How does a small protein hold on to a patch of exposed aromatic and aliphatic side chains bordered by charges? It has to shield the oily centre from water with groups of matching shape, while leaving the polar rim in acceptable company. That is the problem posed by our target, a DUF6508 domain-containing protein from Pseudomonas coleopterorum.

The target's sequence: MVALKPLSKQTIDLVIQRAPPSWPNAKDAKQRAFDPSGLWSFLITVYFTDFMQPFDWQTEFSDGLPSTTDLTLIDHLSLEQLHKLLIAHIRKDHFCTDYLKELVESGYLSKLLARLATLRQAMP

The starting binder, 68 residues arranged in three helices: SEEEFKKAFYKLASMFQKAEERGNKKEMIEVLERFIEVLEEFKKSGVNPEIMKENIELLKELKEFVSQ

Predicted starting complex, target first:
Amino acid sequence: MVALKPLSKQTIDLVIQRAPPSWPNAKDAKQRAFDPSGLWSFLITVYFTDFMQPFDWQTEFSDGLPSTTDLTLIDHLSLEQLHKLLIAHIRKDHFCTDYLKELVESGYLSKLLARLATLRQAMP
Amino acid sequence: SEEEFKKAFYKLASMFQKAEERGNKKEMIEVLERFIEVLEEFKKSGVNPEIMKENIELLKELKEFVSQ
Repeated sequence: MVALKPLSKQTIDLVIQRAPPSWPNAKDAKQRAFDPSGLWSFLITVYFTDFMQPFDWQTEFSDGLPSTTDLTLIDHLSLEQLHKLLIAHIRKDHFCTDYLKELVESGYLSKLLARLATLRQAMP
Repeated sequence: SEEEFKKAFYKLASMFQKAEERGNKKEMIEVLERFIEVLEEFKKSGVNPEIMKENIELLKELKEFVSQ
């Protein structure tokens, strides 16, 4: 297990600010055909700050990523556990077409980012 | 094309991460500026100009963030 550098409040705030919306209405989807979910703004934010830190996510999640339909895990994630989980999901999108898009559409990414916001508010 | 955008994105993301690992703010800013140039080219060619404009503004914000 590799410890990540702690995220600053400022980096967390940027990520929350650029969280993908829930699926946009049909009018927005047409106008934003290249990026209908607003996902590239989120990806730019995480990759071009200190949010995406290297660690061996494939080994640390060798038993697979947690089920996206079992939401009870989310309420128990520490900030570092959530940070690693988010990185793993984001890295997986590079190898799996439309992976993060599906997490946005299901609402799972929004629930992870809501947990991030909860943990942000608890930071001293 | 979206494939060209993705290719540029991941190349520049790798450069940014390496610059950050080295603690080199100047290189981080140069990578962000290069990405802005890439998006300006997409916008100039008419590829989703409103989205390119939004992401250019985001990159300028991130440039200011790194400078602090």

Every structure and effect on binding here is a prediction model's estimate, presumably reasonable but never measured. Each step alters the parent, meaning the best design so far, and is compared with it.

## Step 1: Alanine 13

Is predicted binding better after p.Ala13Ile, or not? It is not; it is far worse.

The binder's Ala13, in the first helix, sits against the target's Tyr47 and Phe48. Isoleucine touches the same rings, but its neighbours suffer: binder Tyr10, Leu12 and Phe16 lose target Tyr47, Phe48 and Thr49, respectively. A new contact from binder Phe65 to target Thr49 does not compensate. Probably the branched side chain crowds a spot that a methyl group already fills. Alanine stays.

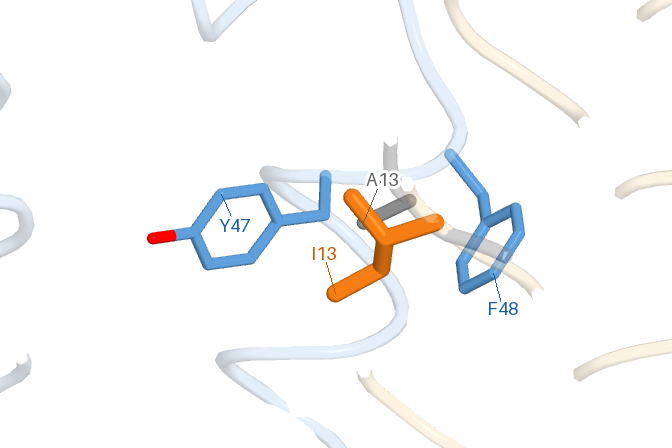
The p.Ala13Ile substitution beside target Tyr47 and Phe48, with the old side chain gray, the new one orange and target residues blue. Only one of the repeated predictions is pictured each time, with dashes for its possible hydrogen bonds; only those that persist from model to model count as bonds in the text.

## Step 2: Leucine 12

Does p.Leu12Tyr do anything to modelled binding at all? Yes, it strengthens it.

Both side chains meet the target's Phe48, but tyrosine offers a broad ring that may cover it better. Elsewhere, binder Gln17 gains a hydrogen bond to target Arg91. Binder Glu20 and Asn55 lose their hydrogen bonds to the target's Asp50 backbone and Ser41, and binder Phe35 leaves target Ile44, so the benefit comes with trade-offs. This design becomes the parent.

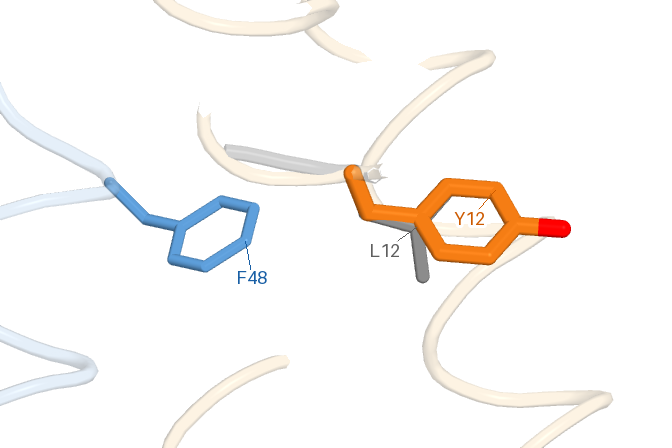
The p.Leu12Tyr substitution beside target Phe48.

## Step 3: Leucine 59

Up, down, or flat: expected binding after p.Leu59Ile? Flat.

In the binder's third helix, either isomer rests against the target's Ile44, which suggests that the branch point matters little here. Binder Gln17 adds a hydrogen bond to the backbone of target Met52, to no evident benefit. We keep leucine.

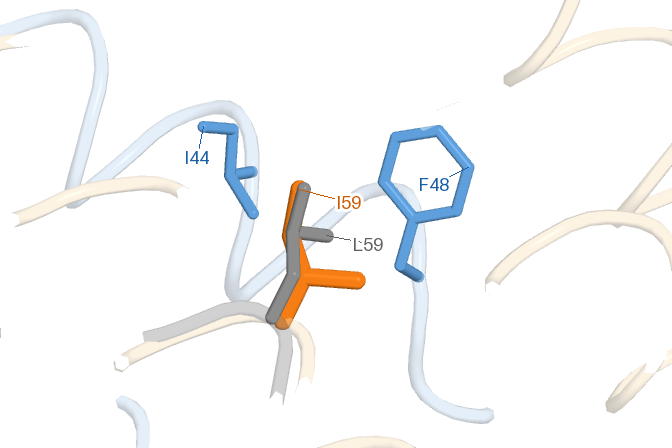
The p.Leu59Ile substitution with target Ile44 and Phe48.

## Step 4: Phenylalanine 65

Is the binder with p.Phe65Val predicted to be weaker or stronger? Neither.

Near the binder's C-terminus, Phe65 lies across target Gln10 and Leu14. The shorter valine retains only Leu14, which binder Leu62 now also reaches, perhaps making up for the missing ring. The hydrogen bond from binder Gln17 to target Arg91 disappears too. The parent stands.

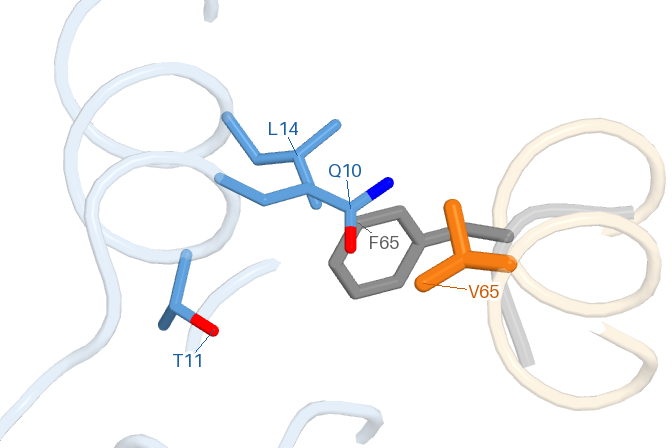
The p.Phe65Val substitution near target Gln10, Thr11 and Leu14.

## Step 5: Positions 50 and 51

What do p.Glu50Thr and p.Ile51Val together do to how well the binder recognises the target? Predicted recognition looks essentially the same.

Binder position 50, early in the third helix, has no lasting contact in either form. Ile51 only grazes target Phe34, whereas valine settles against target Ser37, and binder Asn55 recovers its hydrogen bond to target Ser41. These peripheral adjustments seem to count for little, and neither substitution is kept.

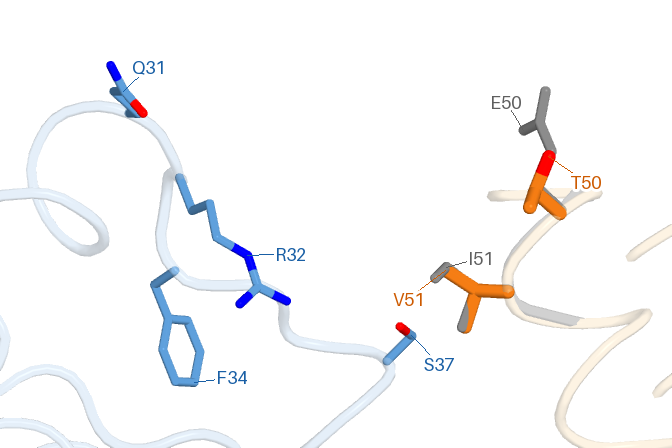
The p.Ile51Val and p.Glu50Thr substitutions near target Arg32, Phe34 and Ser37.

## Step 6: Positions 6 and 20

Does the variant with p.Lys6Glu and p.Glu20Asn outperform the parent at modelled binding? No, they perform alike.

Binder position 6 leans on target Trp40 with either charge, presumably through the hydrocarbon part of the side chain. Binder Glu20 sits close to the equally negative Asp50 of the target; asparagine replaces that repulsion with a hydrogen bond. Binder Asn55 also bonds to target Ser41 again. The chemistry looks attractive, but water competes for exposed polar groups, which may limit the reward. We keep the parent.

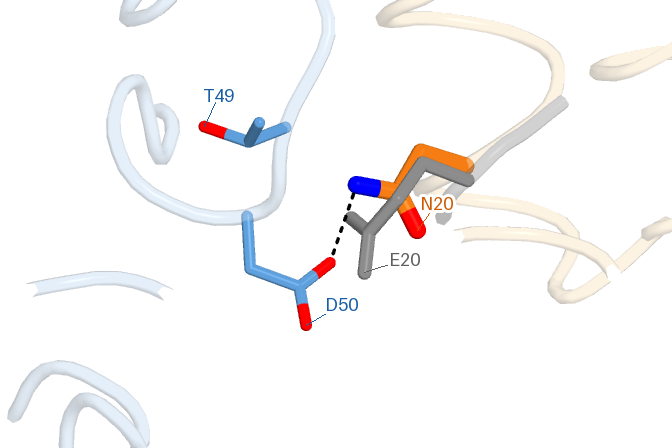
The p.Glu20Asn substitution beside target Thr49 and Asp50.

## Step 7: Positions 35 and 58

Is binding expected to be better after p.Phe35Trp with p.Leu58Val, or not? No, it is worse.

From the binder's second helix, tryptophan meets target Phe48 just as phenylalanine does. In the third helix, Leu58 spans target Arg18, Ser41 and Ile44, while valine no longer reaches Ser41. The larger ring may crowd the binder's core, or valine, shorter and less comfortable in a helix, may leave a gap. We cannot separate these possibilities, and both substitutions are dropped.

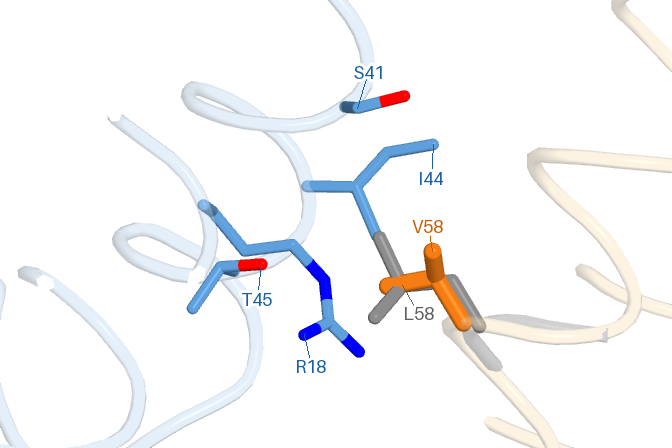
The p.Leu58Val substitution among target Arg18, Ser41, Ile44 and Thr45.

## Step 8: Glutamate 2

Does p.Glu2Ile do anything to computed binding? Not really, it is neutral.

At the binder's N-terminus, glutamate rests against target Phe34. Isoleucine gives that up and merely brushes target Trp40. A hydrophobic group probably earns little when so little of it is buried. Glutamate remains.

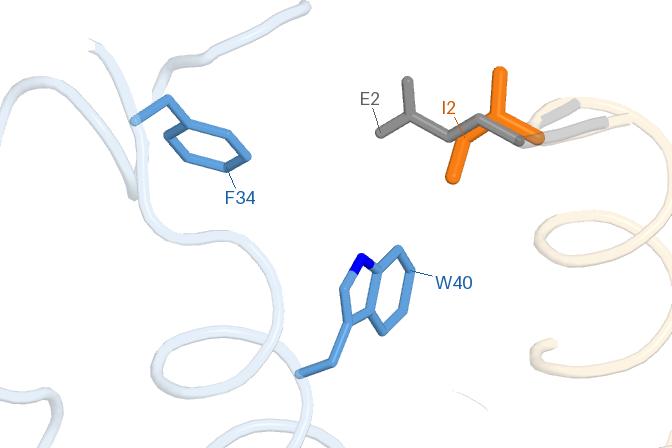
The p.Glu2Ile substitution near target Phe34 and Trp40.

## Step 9: Positions 48 and 51

Up, down, or flat: predicted binding after p.Asn48Glu with p.Ile51Val? Flat.

Asn48, in a binder loop, touches target Phe34 and hydrogen-bonds to its backbone. Glutamate keeps the touch but loses the bond, and binder position 51 moves from grazing Phe34 to meeting target Asp35. Binder Phe35 and Asn55 regain target Ile44 and Ser41, respectively. This edge appears to accept several arrangements, and the parent is unchanged.

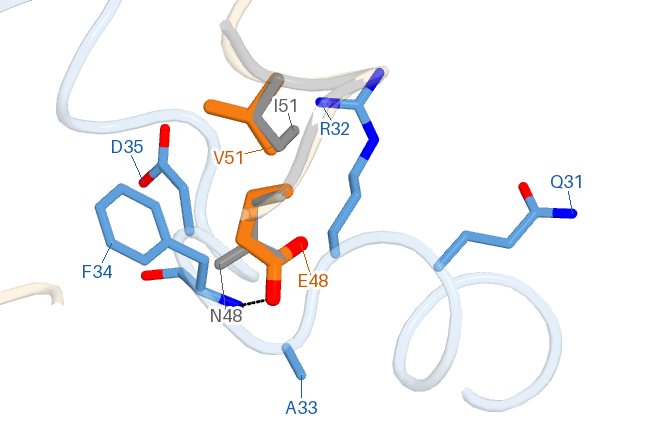
The p.Ile51Val and p.Asn48Glu substitutions along the target stretch from Gln31 to Asp35.

## Step 10: Positions 9 and 16

Weaker or stronger in the model: the binder with p.Phe9Leu and p.Phe16Ile? Much weaker.

The binder's Phe9 nestles among target Trp40, Leu43, Ile44, Tyr47 and Phe48. Leucine holds only Leu43 and Ile44, losing the aromatic partners. Binder Phe16 covers target Phe48 and Thr49, but isoleucine reaches only Phe48. The whole binder shifts: its Ala13 leaves Phe48, and its Lys6 trades Trp40 for a salt bridge with target Asp93. The two rings together seem to set how the first helix sits, and we retain both.

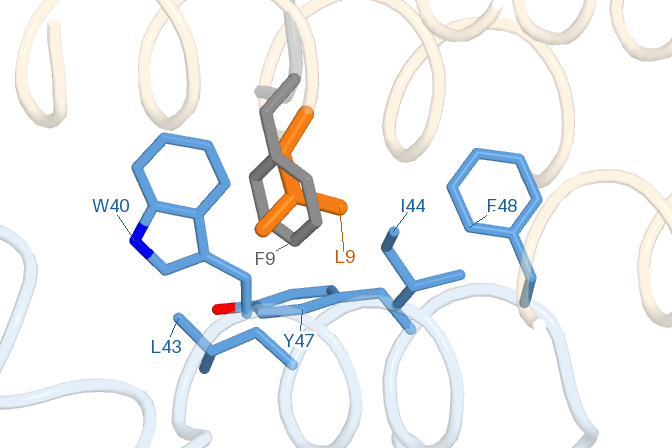
The p.Phe9Leu substitution among target Trp40, Leu43, Ile44, Tyr47 and Phe48.

## Step 11: Positions 16 and 31

How should we expect p.Phe16Leu with p.Val31Asn to affect recognition of the target? Predicted recognition suffers badly.

Leucine at binder position 16 keeps target Phe48 but misses Thr49. Val31, in the binder's second helix, skims Phe48, while asparagine makes no stable contact. Binder Tyr12 also loses Phe48, and binder Leu62 loses target Ile44. A smaller side chain and a polar one may jointly loosen the hydrophobic shell around Phe48, though their shares are unknown. Neither is carried forward.

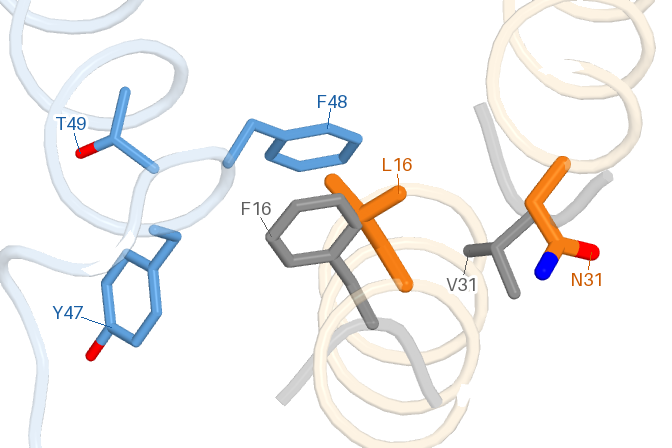
The p.Phe16Leu and p.Val31Asn substitutions near target Tyr47, Phe48 and Thr49.

## Step 12: Positions 9 and 16 again

Does the variant with p.Phe9Leu and p.Phe16His outperform the parent in predicted binding? No, it underperforms.

This time binder Leu9 keeps target Leu43, Ile44, Tyr47 and Phe48, losing only Trp40, which binder Lys6 also leaves. Histidine touches target Phe48 but not Thr49. The setback is milder than in step 10, perhaps because a flat ring, even a small polar one, mimics phenylalanine better than isoleucine does. Both phenylalanines stay.

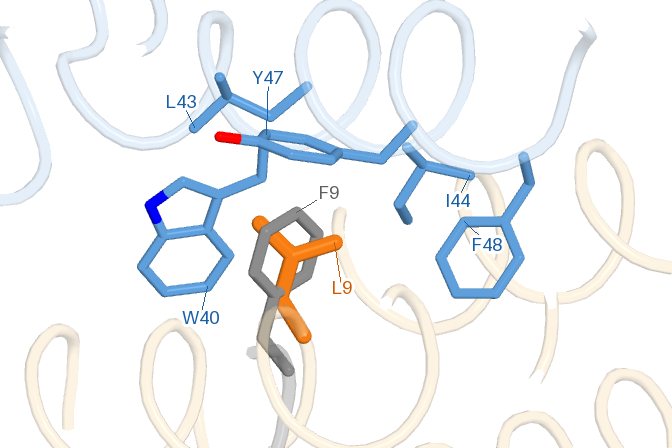
The p.Phe9Leu substitution with target Trp40, Leu43, Ile44, Tyr47 and Phe48.

## Step 13: Positions 17 and 28

Is modelled binding better after p.Gln17Ile with p.Met28Lys, or not? Better, yes.

Binder Gln17 touches target Tyr47 and hydrogen-bonds to Arg91. Isoleucine gives up the bond, keeps Tyr47 and adds target Pro54, extending the nonpolar contact along the first helix. Binder position 28, in the second helix, has no persistent target contact before or after. Isoleucine is the more obvious explanation, but lysine could help through overall charge or the binder's own fold. Both enter the new parent.

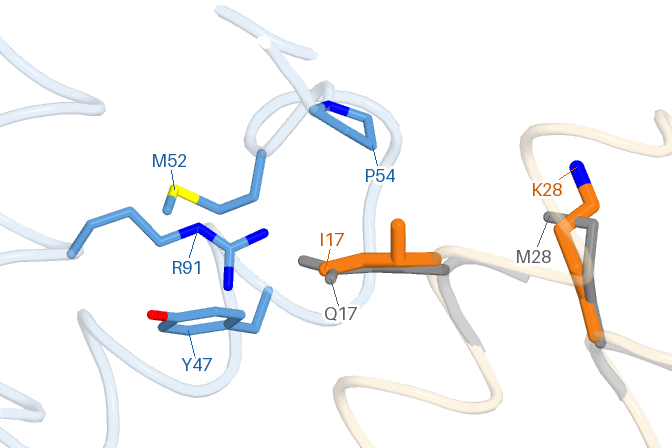
The p.Gln17Ile and p.Met28Lys substitutions with target Tyr47, Met52, Pro54 and Arg91.

## Step 14: Positions 20 and 57

Do p.Glu20Ser and p.Glu57Asp do anything to expected binding? Not really, the pair is neutral.

In this parent, binder Glu20 has a salt bridge to target Lys5 as well as its awkward closeness to target Asp50. Serine removes both, only skimming target Lys5 and Thr49, so the effects may cancel. Binder position 57 makes no regular contact with either acid. Binder Ile17 and Leu59 pick up target Met52 and Phe48, respectively, without apparent profit. The parent stands.

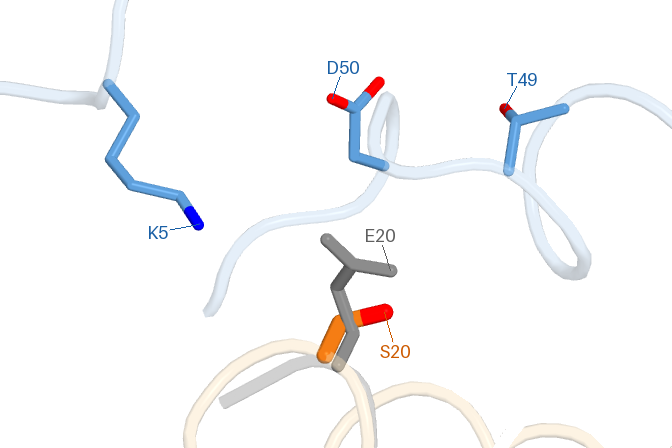
The p.Glu20Ser substitution near target Lys5, Thr49 and Asp50.

## Step 15: Glutamate 20

Up, down, or flat: computed binding after p.Glu20Ser alone? Flat.

Here serine hydrogen-bonds to target Asp50, and binder Lys28 forms a salt bridge with that same aspartate. Glutamate's bridge to target Lys5 is gone, however. As with asparagine, rearranging exposed polar partners seems to bring no net advantage. We keep glutamate.

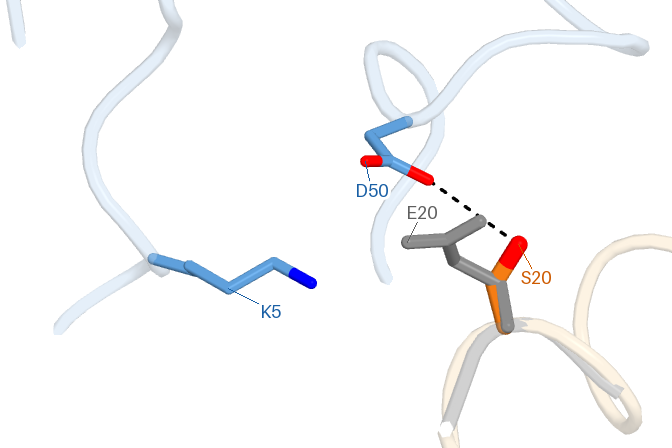
The p.Glu20Ser substitution with target Lys5 and Asp50.

## Step 16: Asparagine 55

Weaker or stronger, by prediction: the binder with p.Asn55Tyr? Neither.

Binder Asn55 touches target Ile44. Tyrosine keeps this, reaches target Phe34 and Trp40, and hydrogen-bonds to target Asp35. Binder Leu59 gains target Phe48, while binder Ile51 loses target Ser37. The contacts do not explain why this broader reach brings no improvement. Asparagine stays.

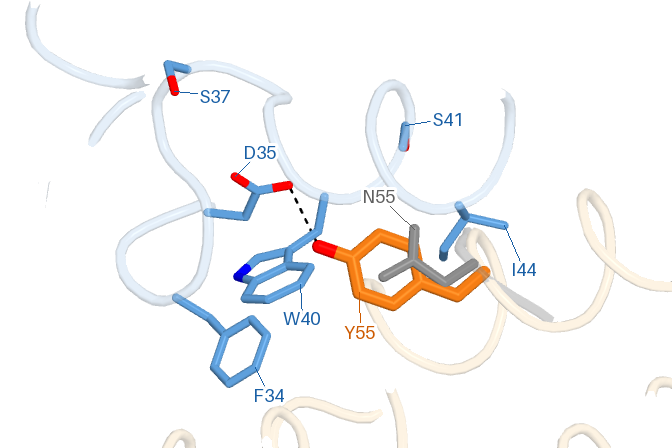
The p.Asn55Tyr substitution among target Phe34, Asp35, Trp40 and Ile44.

## What the target asks of a binder

The best design comes from step 13 and carries p.Leu12Tyr, p.Gln17Ile and p.Met28Lys. It is predicted to bind better than the start, with a confidently modelled interface.

Its sequence: SEEEFKKAFYKYASMFIKAEERGNKKEKIEVLERFIEVLEEFKKSGVNPEIMKENIELLKELKEFVSQ

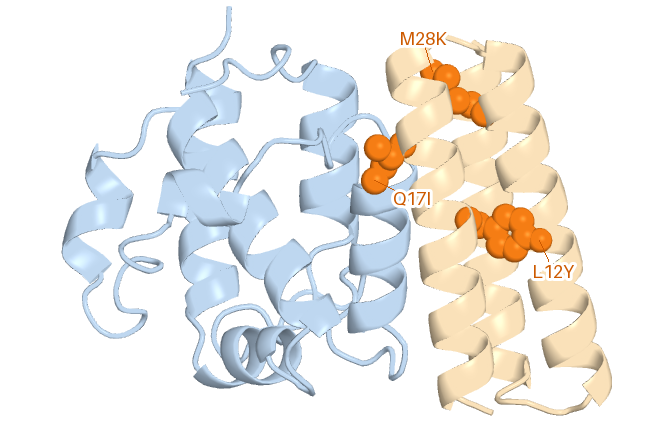
The final complex, with the target pale blue, the binder pale orange and the side chains that differ from the start as orange spheres.

The predictions favor a close hydrophobic fit around the target's Trp40, Ile44, Tyr47 and Phe48. On the binder's first helix, that means aromatic rings at 9, 12 and 16, a small alanine at 13 and, probably, a nonpolar side chain at 17 reaching target Pro54. Binder Leu32 and Phe35 complete the cover over target Phe48, while Leu58, Leu59 and Leu62 line target Ile44, with isoleucine also acceptable at 59.

The predictions disfavor branched bulk at binder position 13 and the tested replacements of Phe16, each paired with a change to Phe9 or Val31. They also disfavor tryptophan at 35 combined with valine at 58. Binder positions 2, 6, 20, 48, 50, 51, 55, 57 and 65 tolerate the alternatives tried, but extra hydrogen bonds and salt bridges around the rim do not by themselves promise stronger predicted binding.